Target, an endonuclease domain-containing protein from Alphaproteobacteria: MSRISPITRSRARELRAEMTPQERQVWAGLRDMNRAMGTHFRRQAPIGPFIADFVDYGRRLVVEIDGGQHGGSDDAARDRFLRAQGFRVLRFWNSDVTGNLDGVLQVVLEAVEAR

Starting nanobody, numbered sequentially rather than by an antibody scheme: QVQLVEYGGGSVQAGGYLRLSCVASGSISSIGSIGWYRQAPGKERELVASIFRLGLIIYADSVKGRFTISRDNAKNTVYLQMNSLKPEDTAVYYCAANLVGDFWNDYWGQGTQVTVSS

Computed backbone of the complex, before any changes:
Amino acid sequence: MSRISPITRSRARELRAEMTPQERQVWAGLRDMNRAMGTHFRRQAPIGPFIADFVDYGRRLVVEIDGGQHGGSDDAARDRFLRAQGFRVLRFWNSDVTGNLDGVLQVVLEAVEAR
Amino acid sequence: QVQLVEYGGGSVQAGGYLRLSCVASGSISSIGSIGWYRQAPGKERELVASIFRLGLIIYADSVKGRFTISRDNAKNTVYLQMNSLKPEDTAVYYCAANLVGDFWNDYWGQGTQVTVSS
């Protein structure tokens, strides 16, 4: 695992203070999983040069909530880096969260329970 | 504002059953999830089960197969059916609601005692 830079750590602290409404909705469910099932999801957590919306480092599981319609090369490079570090990445649109929070959380729950 | 009131606590012998009710009132349309928590003397409060708006349910590993959470929307009530009770289930049980939108507050009931004797 790459060492986390001081700039990345400082930015992670700033982002944790300004979660979006959709991120807060997802966090409610991930928090319940932490409390009930022993997962260790963290918010706005650094992985190398990137800040993930939510990560359980032990399970190497990343959950990302995306507000935009894009699949640009920046996302591809980010995903490639995360996968190279052994992470699985679950990505959802803001509209998925707003329209179907339970479905988003069900996908996460299934990933948590997979081996 | 959401108010939660728990009912159904009591004393039973091991192997017995109880059903707890959490009745919600006030601005209930803003509730995103309702959970049952418990706290035994000298221990940290722990989540037992939660139910989300569209029916997703999360259970603590320690109660899976024995406890069932359910909801009656007509009565604005969430139930916790507790079967095969064990002495280690002895605790004060609280219901709590998490609201959609700005999620900086949970709303809590006053709690109801469950005592399971061997």

The site was a largely helical surface mixing hydrophobic and charged side chains. In CDR2, binder Ser50 hydrogen-bonded to target Asp32, the backbone of binder residues 54 to 56 hydrogen-bonded to target Asp102, and binder Phe52, Leu56 and Ile58 packed around target Gly29, Met33 and Leu105. In CDR3, binder Phe103 lay against target Ala28, and binder Asp106 formed a salt bridge with target Arg31. The framework reached target Asp32, Arg35, Ala36 and Glu113.

All structures and binding effects described here were computed, and none was measured. In each round, a script edited the current lead, and the variant was compared with that lead.

## Round 1

I28T changed a CDR1 isoleucine that made no consistent contact with the target. The variant was predicted to bind more tightly and became the current lead. Binder Thr28 also stayed clear of the target, so the contacts did not explain the gain.

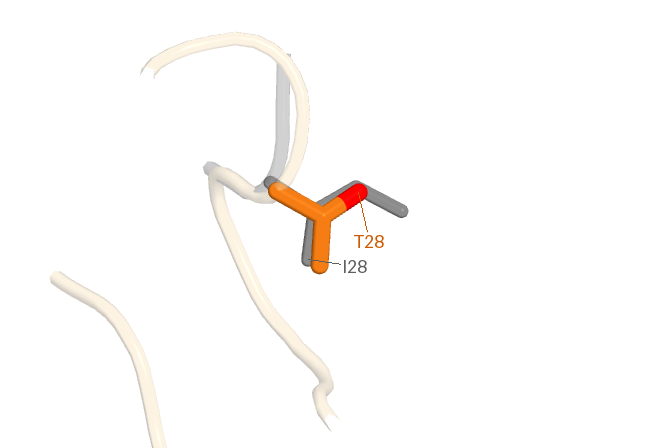
I28T, with no target residue near enough to draw; close-ups show old side chains in gray, new ones in orange and target residues in blue. In every panel, a dashed line is a polar contact in that particular model; the text goes by what most predictions agree on, which may be fewer bonds.

## Round 2

V100G+D106E altered two CDR3 residues: binder Val100, which had no steady target partner, and Asp106, which paired with target Arg31. The predicted effect was strongly negative, and no reliable pose emerged. Glutamate keeps the charge but reaches farther, while glycine loosens the backbone, so either could have unsettled the loop.

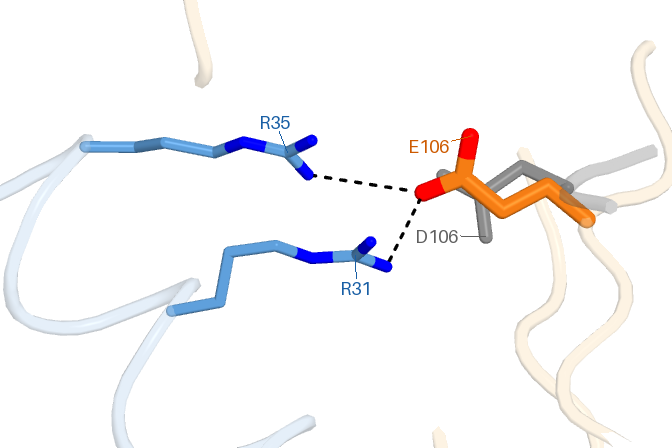
D106E with target Arg31 and Arg35.

## Round 3

S50N+F52Y replaced the CDR2 serine bonded to target Asp32 and the phenylalanine resting on target Ala28, Gly29 and Leu105. This pair was expected to reduce affinity sharply. The nanobody could not be placed with confidence. Both edits added bulk and polar atoms, which a closely fitted patch may not have accommodated.

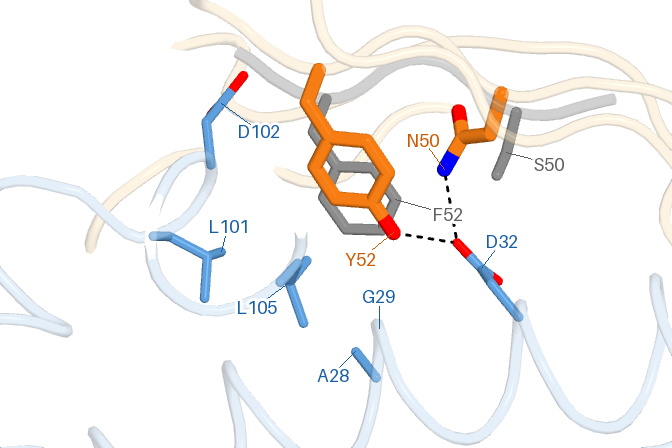
S50N and F52Y among target Ala28, Gly29, Asp32, Asp102 and Leu105.

## Round 4

L54W+G55L enlarged two CDR2 residues whose backbones hydrogen-bonded to target Asp102, against which binder Leu54 also packed. The variant was predicted to bind far more weakly, and its pose was uncertain. Glycine permits backbone angles that are unfavorable for leucine, so the turn may have been distorted, although the bulky tryptophan could also have been responsible.

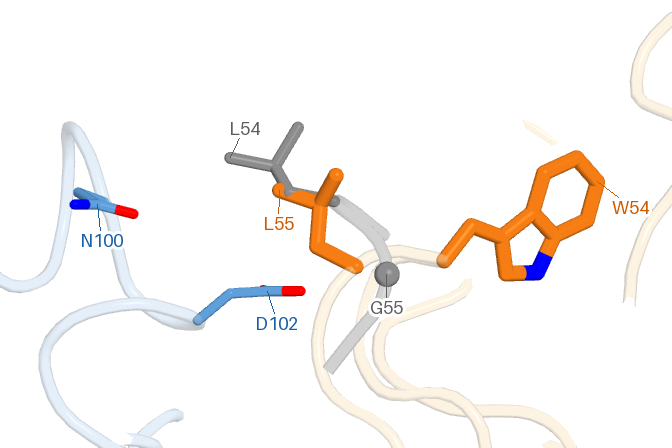
L54W and G55L overlaid on the earlier pose, with target Asn100 and Asp102.

## Round 5

V100G alone removed the side chain of binder Val100, a CDR3 residue without a steady target contact. The predicted effect was large and negative, again with no dependable pose. Added flexibility in CDR3 was a plausible cause. This edit was enough to account for round 2, leaving the effect of D106E unknown.

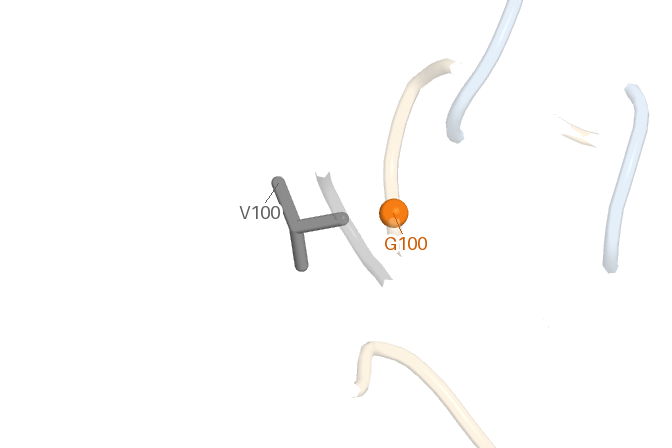
V100G, with no target residue near enough to draw.

## Round 6

I57T+V100P changed CDR2 Ile57, which grazed target Leu109, along with the same CDR3 valine. The variant was predicted to bind much more tightly and became the current lead.

Binder Thr57 still only brushed target Leu109, binder Pro100 lightly touched target Gln25, and binder Ile58 gained packing on target Asp32. These additions were modest for so large a change. Proline may have restrained CDR3 in a useful shape, but neither edit was tested alone.

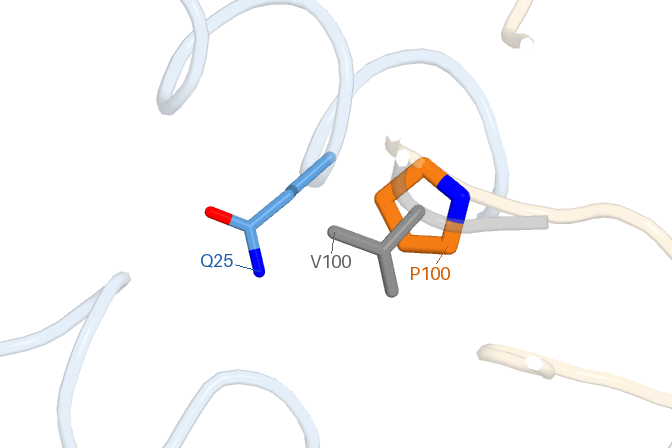
V100P beside target Gln25.

## Round 7

S50G+Y59D removed the CDR2 hydroxyl bonded to target Asp32 and replaced binder Tyr59, which lay at the fringe of target Ala36 and Met37. A steep reduction in affinity was expected, and no convincing pose was found. Losing the hydrogen bond, or putting a charge in place of a ring that may support the nanobody fold, could each have contributed.

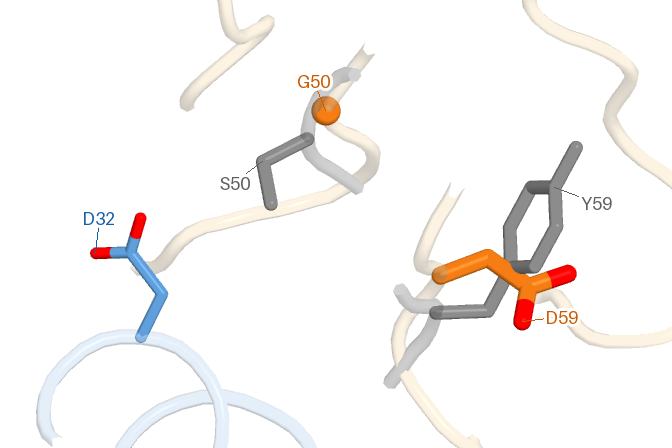
S50G and Y59D with target Asp32.

## Round 8

N98T+D106L edited CDR3 Asn98, in marginal contact with target Ala28 and Arg31, and binder Asp106, the salt-bridge partner of that arginine. The predicted effect was strongly negative. No binding mode was well defined. Leucine cannot pair with arginine, making the missing charge a likely factor, though the threonine may also have mattered.

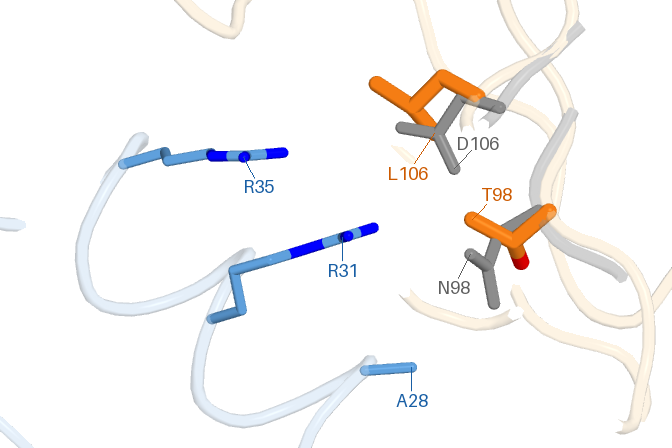
N98T and D106L overlaid on the earlier pose, with target Ala28, Arg31 and Arg35.

## Round 9

F52E+I58L changed two CDR2 packing residues: Phe52, on target Ala28, Gly29 and Leu105, and Ile58, on target Asp32, Met33 and Met37. Binding was predicted to be far weaker, with no trustworthy pose. Glutamate would bring a negative charge into a hydrophobic patch near target Asp32 and Asp102, which seemed a likelier cause than the conservative leucine.

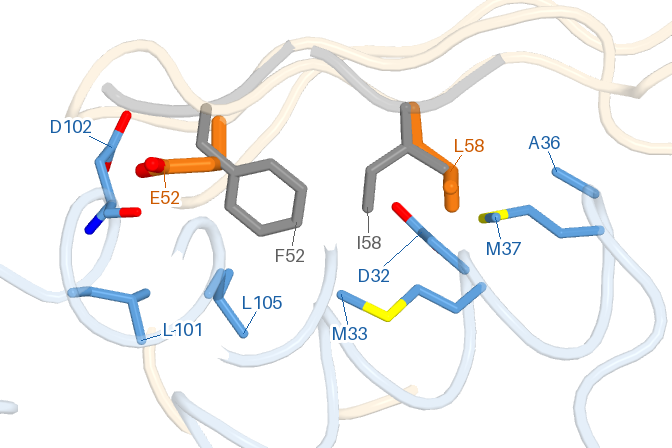
F52E and I58L overlaid on the earlier pose, with target Asp32, Met33, Met37, Asp102 and Leu105.

## Round 10

L54F+F103I replaced CDR2 Leu54, which lay on target Asp102, and CDR3 Phe103, which by then packed against target Met19, Arg24 and Trp27. The variant was predicted to bind more weakly. Both new residues kept the same partners, and the backbone bond to target Asp102 survived, so the contacts offered no clear explanation.

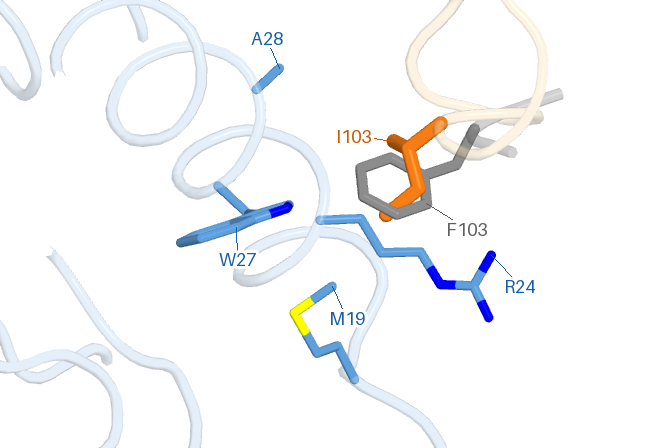
F103I with target Met19, Arg24, Trp27 and Ala28.

## Round 11

F52P, made alone, removed the CDR2 ring covering target Ala28, Gly29 and Leu105. It was expected to reduce affinity greatly, and the model settled on no reliable pose. Proline offers less packing surface and constrains the backbone. Together with the tyrosine and glutamate variants, this suggested that the position suited a large, wholly nonpolar side chain.

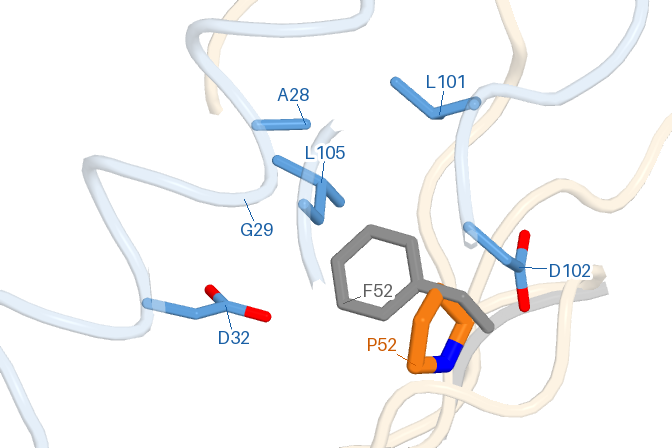
F52P overlaid on the earlier pose, with target Ala28, Gly29, Asp32 and Leu105.

## Round 12

R53P+I58Y altered CDR2 Arg53, which only skimmed target Asp102, and Ile58, which sat on target Asp32, Met33 and Met37. The predicted effect was heavily negative, and the placement of the nanobody was unresolved. Proline might have bent the turn that held target Asp102, or tyrosine might have crowded the methionines.

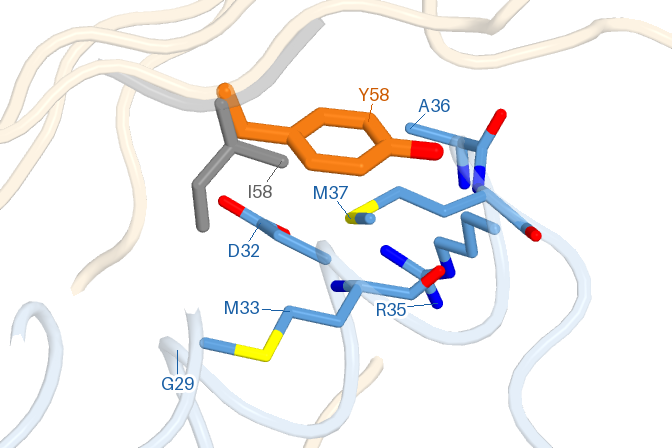
I58Y overlaid on the earlier pose, with target Asp32, Met33, Ala36 and Met37.

## Round 13

F103P+D106L replaced the CDR3 ring on target Met19, Arg24 and Trp27 and the aspartate paired with target Arg31. The variant was predicted to bind much more weakly.

It adopted a different pose. Binder Pro103 made a backbone hydrogen bond to target Asn100 and packed on target Gly103, Gln106 and Val107, while binder Leu106 lay against target Asn100. Loss of the salt bridge may have released CDR3 from its original site.

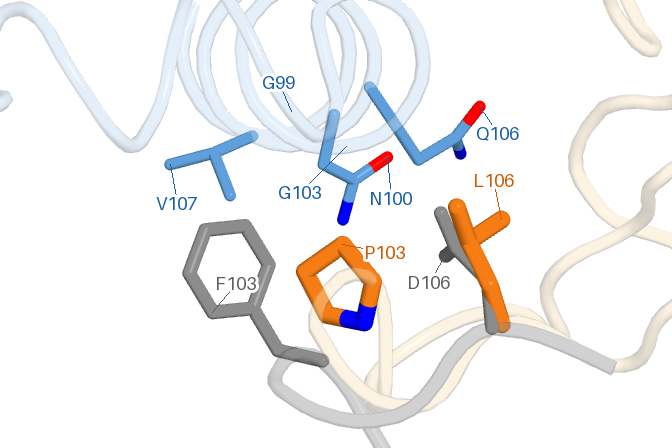
F103P and D106L, with the old binder overlaid on the new pose, near target Asn100, Gly103, Gln106 and Val107.

## Round 14

L54K+D106S changed the CDR2 leucine on target Asp102 and again removed the CDR3 charge facing target Arg31. These edits were expected to reduce affinity substantially.

The pose shifted here too: binder Lys54 formed a salt bridge with target Glu113, and binder Ser106 hydrogen-bonded to target Asn100. As in rounds 8 and 13, a neutral residue at binder position 106 accompanied loss of the original pose, suggesting that the aspartate was an anchor.

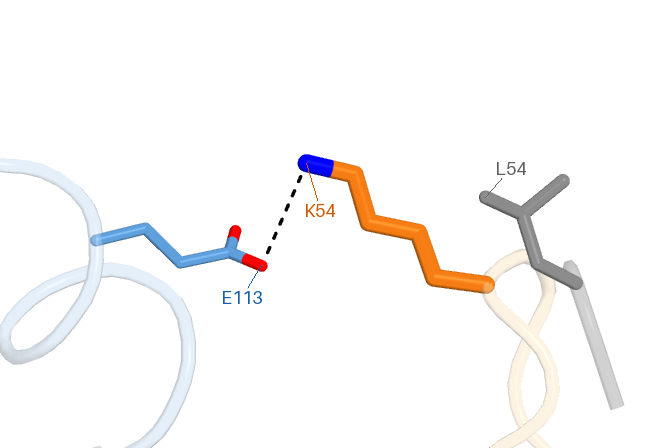
L54K, with the old binder overlaid on the new pose, near target Glu113.

## Round 15

L54R+F103P edited CDR2 Leu54, on target Asp102, and CDR3 Phe103, on target Met19, Arg24 and Trp27. The predicted effect was positive, and the variant became the current lead.

Binder Arg54 kept the contacts with target Asp102 and added a hydrogen bond to the backbone of target Gly99. Binder Pro103 packed on target Arg24, Trp27 and Ala28, and its backbone hydrogen-bonded to target Arg31. Binder Asn98 now packed on that arginine, and binder Asp106 gained a second salt bridge, to target Arg35.

Arginine plausibly suited the acidic surroundings, and proline may have seated CDR3 more closely, but their contributions could not be separated. The contrast with round 13 suggested that this proline was compatible with the site when binder Asp106 remained.

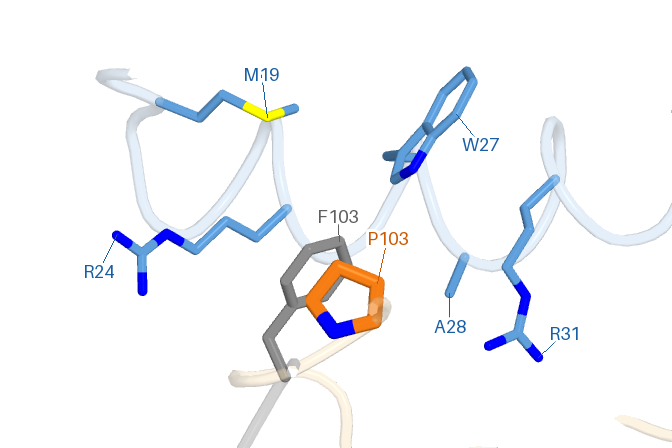
F103P with target Met19, Arg24, Trp27, Ala28 and Arg31.

## Round 16

R54E+N98Y reversed the charge of the CDR2 residue touching target Gly99 and Asp102 and enlarged the CDR3 asparagine on target Arg31. Much weaker binding was predicted.

Binder Glu54 stayed on target Asp102, where repulsion was likely, and lost the bond to target Gly99. Binder Tyr98 hydrogen-bonded to the backbone of target Arg24 and packed on target Ala28. It may have displaced binder Pro103, which lost its contacts with target Trp27, Ala28 and Arg31.

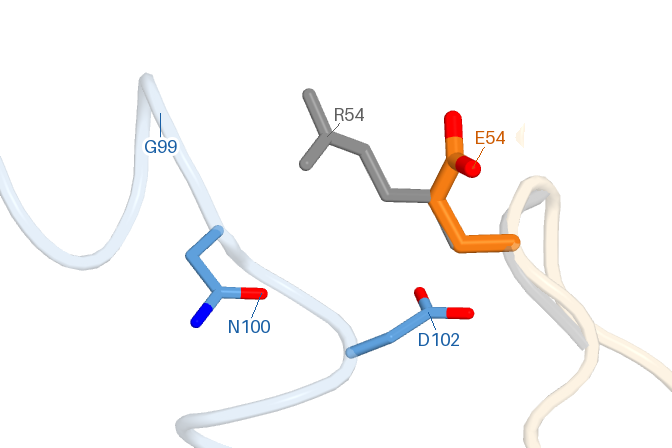
R54E with target Gly99, Asn100 and Asp102.

## Round 17

N98D+P103H changed two CDR3 residues that touched target Arg31, the proline also packing on target Arg24, Trp27 and Ala28. The pair was expected to reduce affinity markedly.

Binder Asp98 formed a salt bridge with target Arg31, but binder Asp106 lost both of its own, and binder His103 retained only target Arg24. The new carboxylate may have competed with the existing one, while histidine apparently fitted the surface less well.

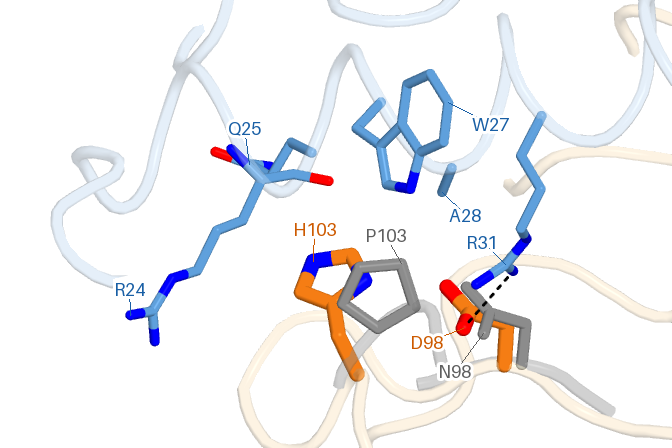
N98D and P103H with target Arg24, Gln25, Trp27, Ala28 and Arg31.

## Round 18

P100T+P103K replaced both CDR3 prolines, the first by then packed on target Gln25 and the second set against target Arg24, Trp27, Ala28 and Arg31. The predicted effect was negative.

Binder Thr100 and Lys103 made only glancing contact with target Gln25 and Arg24, respectively, and binder Asn98 no longer packed on target Arg31. A looser loop, or a positive charge among the target's arginines, could explain the decline.

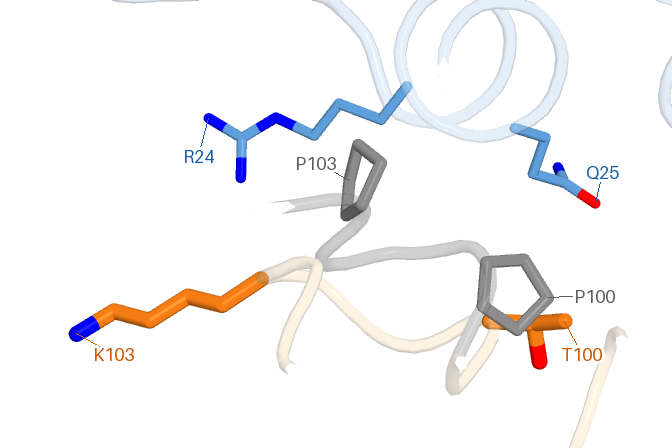
P100T and P103K, with the old binder overlaid on the new pose, near target Arg24 and Gln25.

## Round 19

P100R alone replaced the CDR3 proline resting on target Gln25. Predicted affinity was essentially unchanged, and the current lead was retained. Binder Arg100 had no steady target contact, so neither that packing nor proline itself appeared necessary in this background. This also pointed toward P103K as the costlier edit in round 18, although threonine was never tested alone.

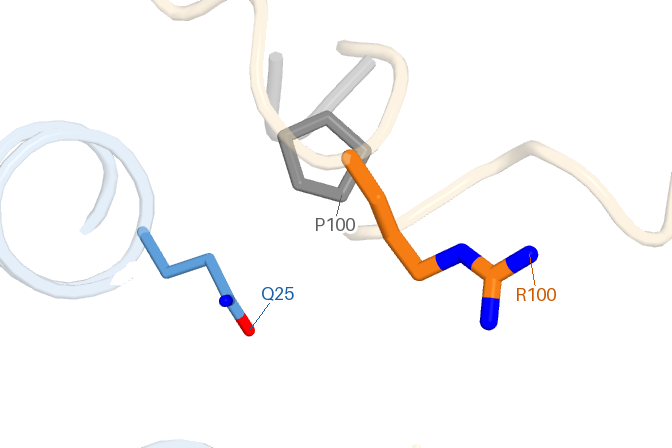
P100R beside target Gln25.

## Final design and target preferences

The best design came from round 15 and carried I28T+L54R+I57T+V100P+F103P: QVQLVEYGGGSVQAGGYLRLSCVASGSTSSIGSIGWYRQAPGKERELVASIFRRGLTIYADSVKGRFTISRDNAKNTVYLQMNSLKPEDTAVYYCAANLPGDPWNDYWGQGTQVTVSS

It was predicted to bind much more tightly than the starting nanobody, with a confidently modelled interface. Its CDR3 contacts also included a backbone hydrogen bond from binder Gly101 to target Arg24, and packing of binder Trp104 on target Met19, Trp27 and Arg43.

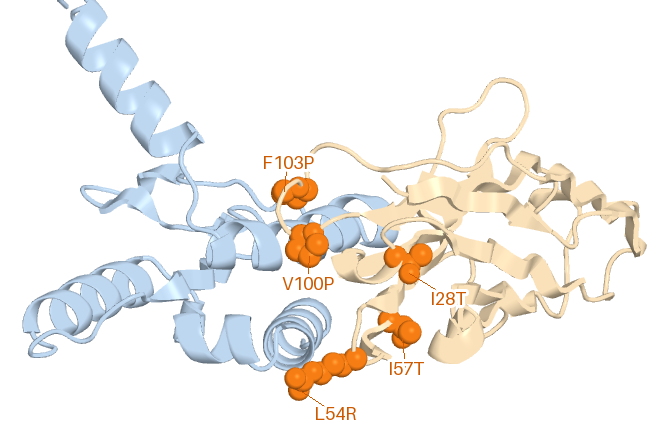
The final complex, with the target in pale blue, the binder in pale orange and side chains differing from the start as orange spheres.

In CDR2, the predictions favored keeping binder Ser50 as a small hydrogen-bonding partner for target Asp32, and Phe52, Leu56 and Ile58 as nonpolar cover for target Gly29, Met33, Met37 and Leu105. The backbone of binder residues 54 to 56 held target Asp102, with arginine at 54 and glycine at 55 in the best combination. Framework Tyr37, Leu47, Ala60 and Lys64 supplied further contacts but were never varied.

In CDR3, they favored binder Asp106 facing target Arg31 and Arg35, a compact neutral asparagine at 98, and proline at 103 in the company of binder Arg54 and Asp106. Binder position 100 accepted proline or arginine.

The clearest edits to avoid were glycine at binder position 100 and proline at 52, each strongly negative in the predictions on its own. Evidence from paired edits also argued against neutralizing binder Asp106, placing acids at 52, 54 or 98, and enlarging the residues at 50, 55 or 58.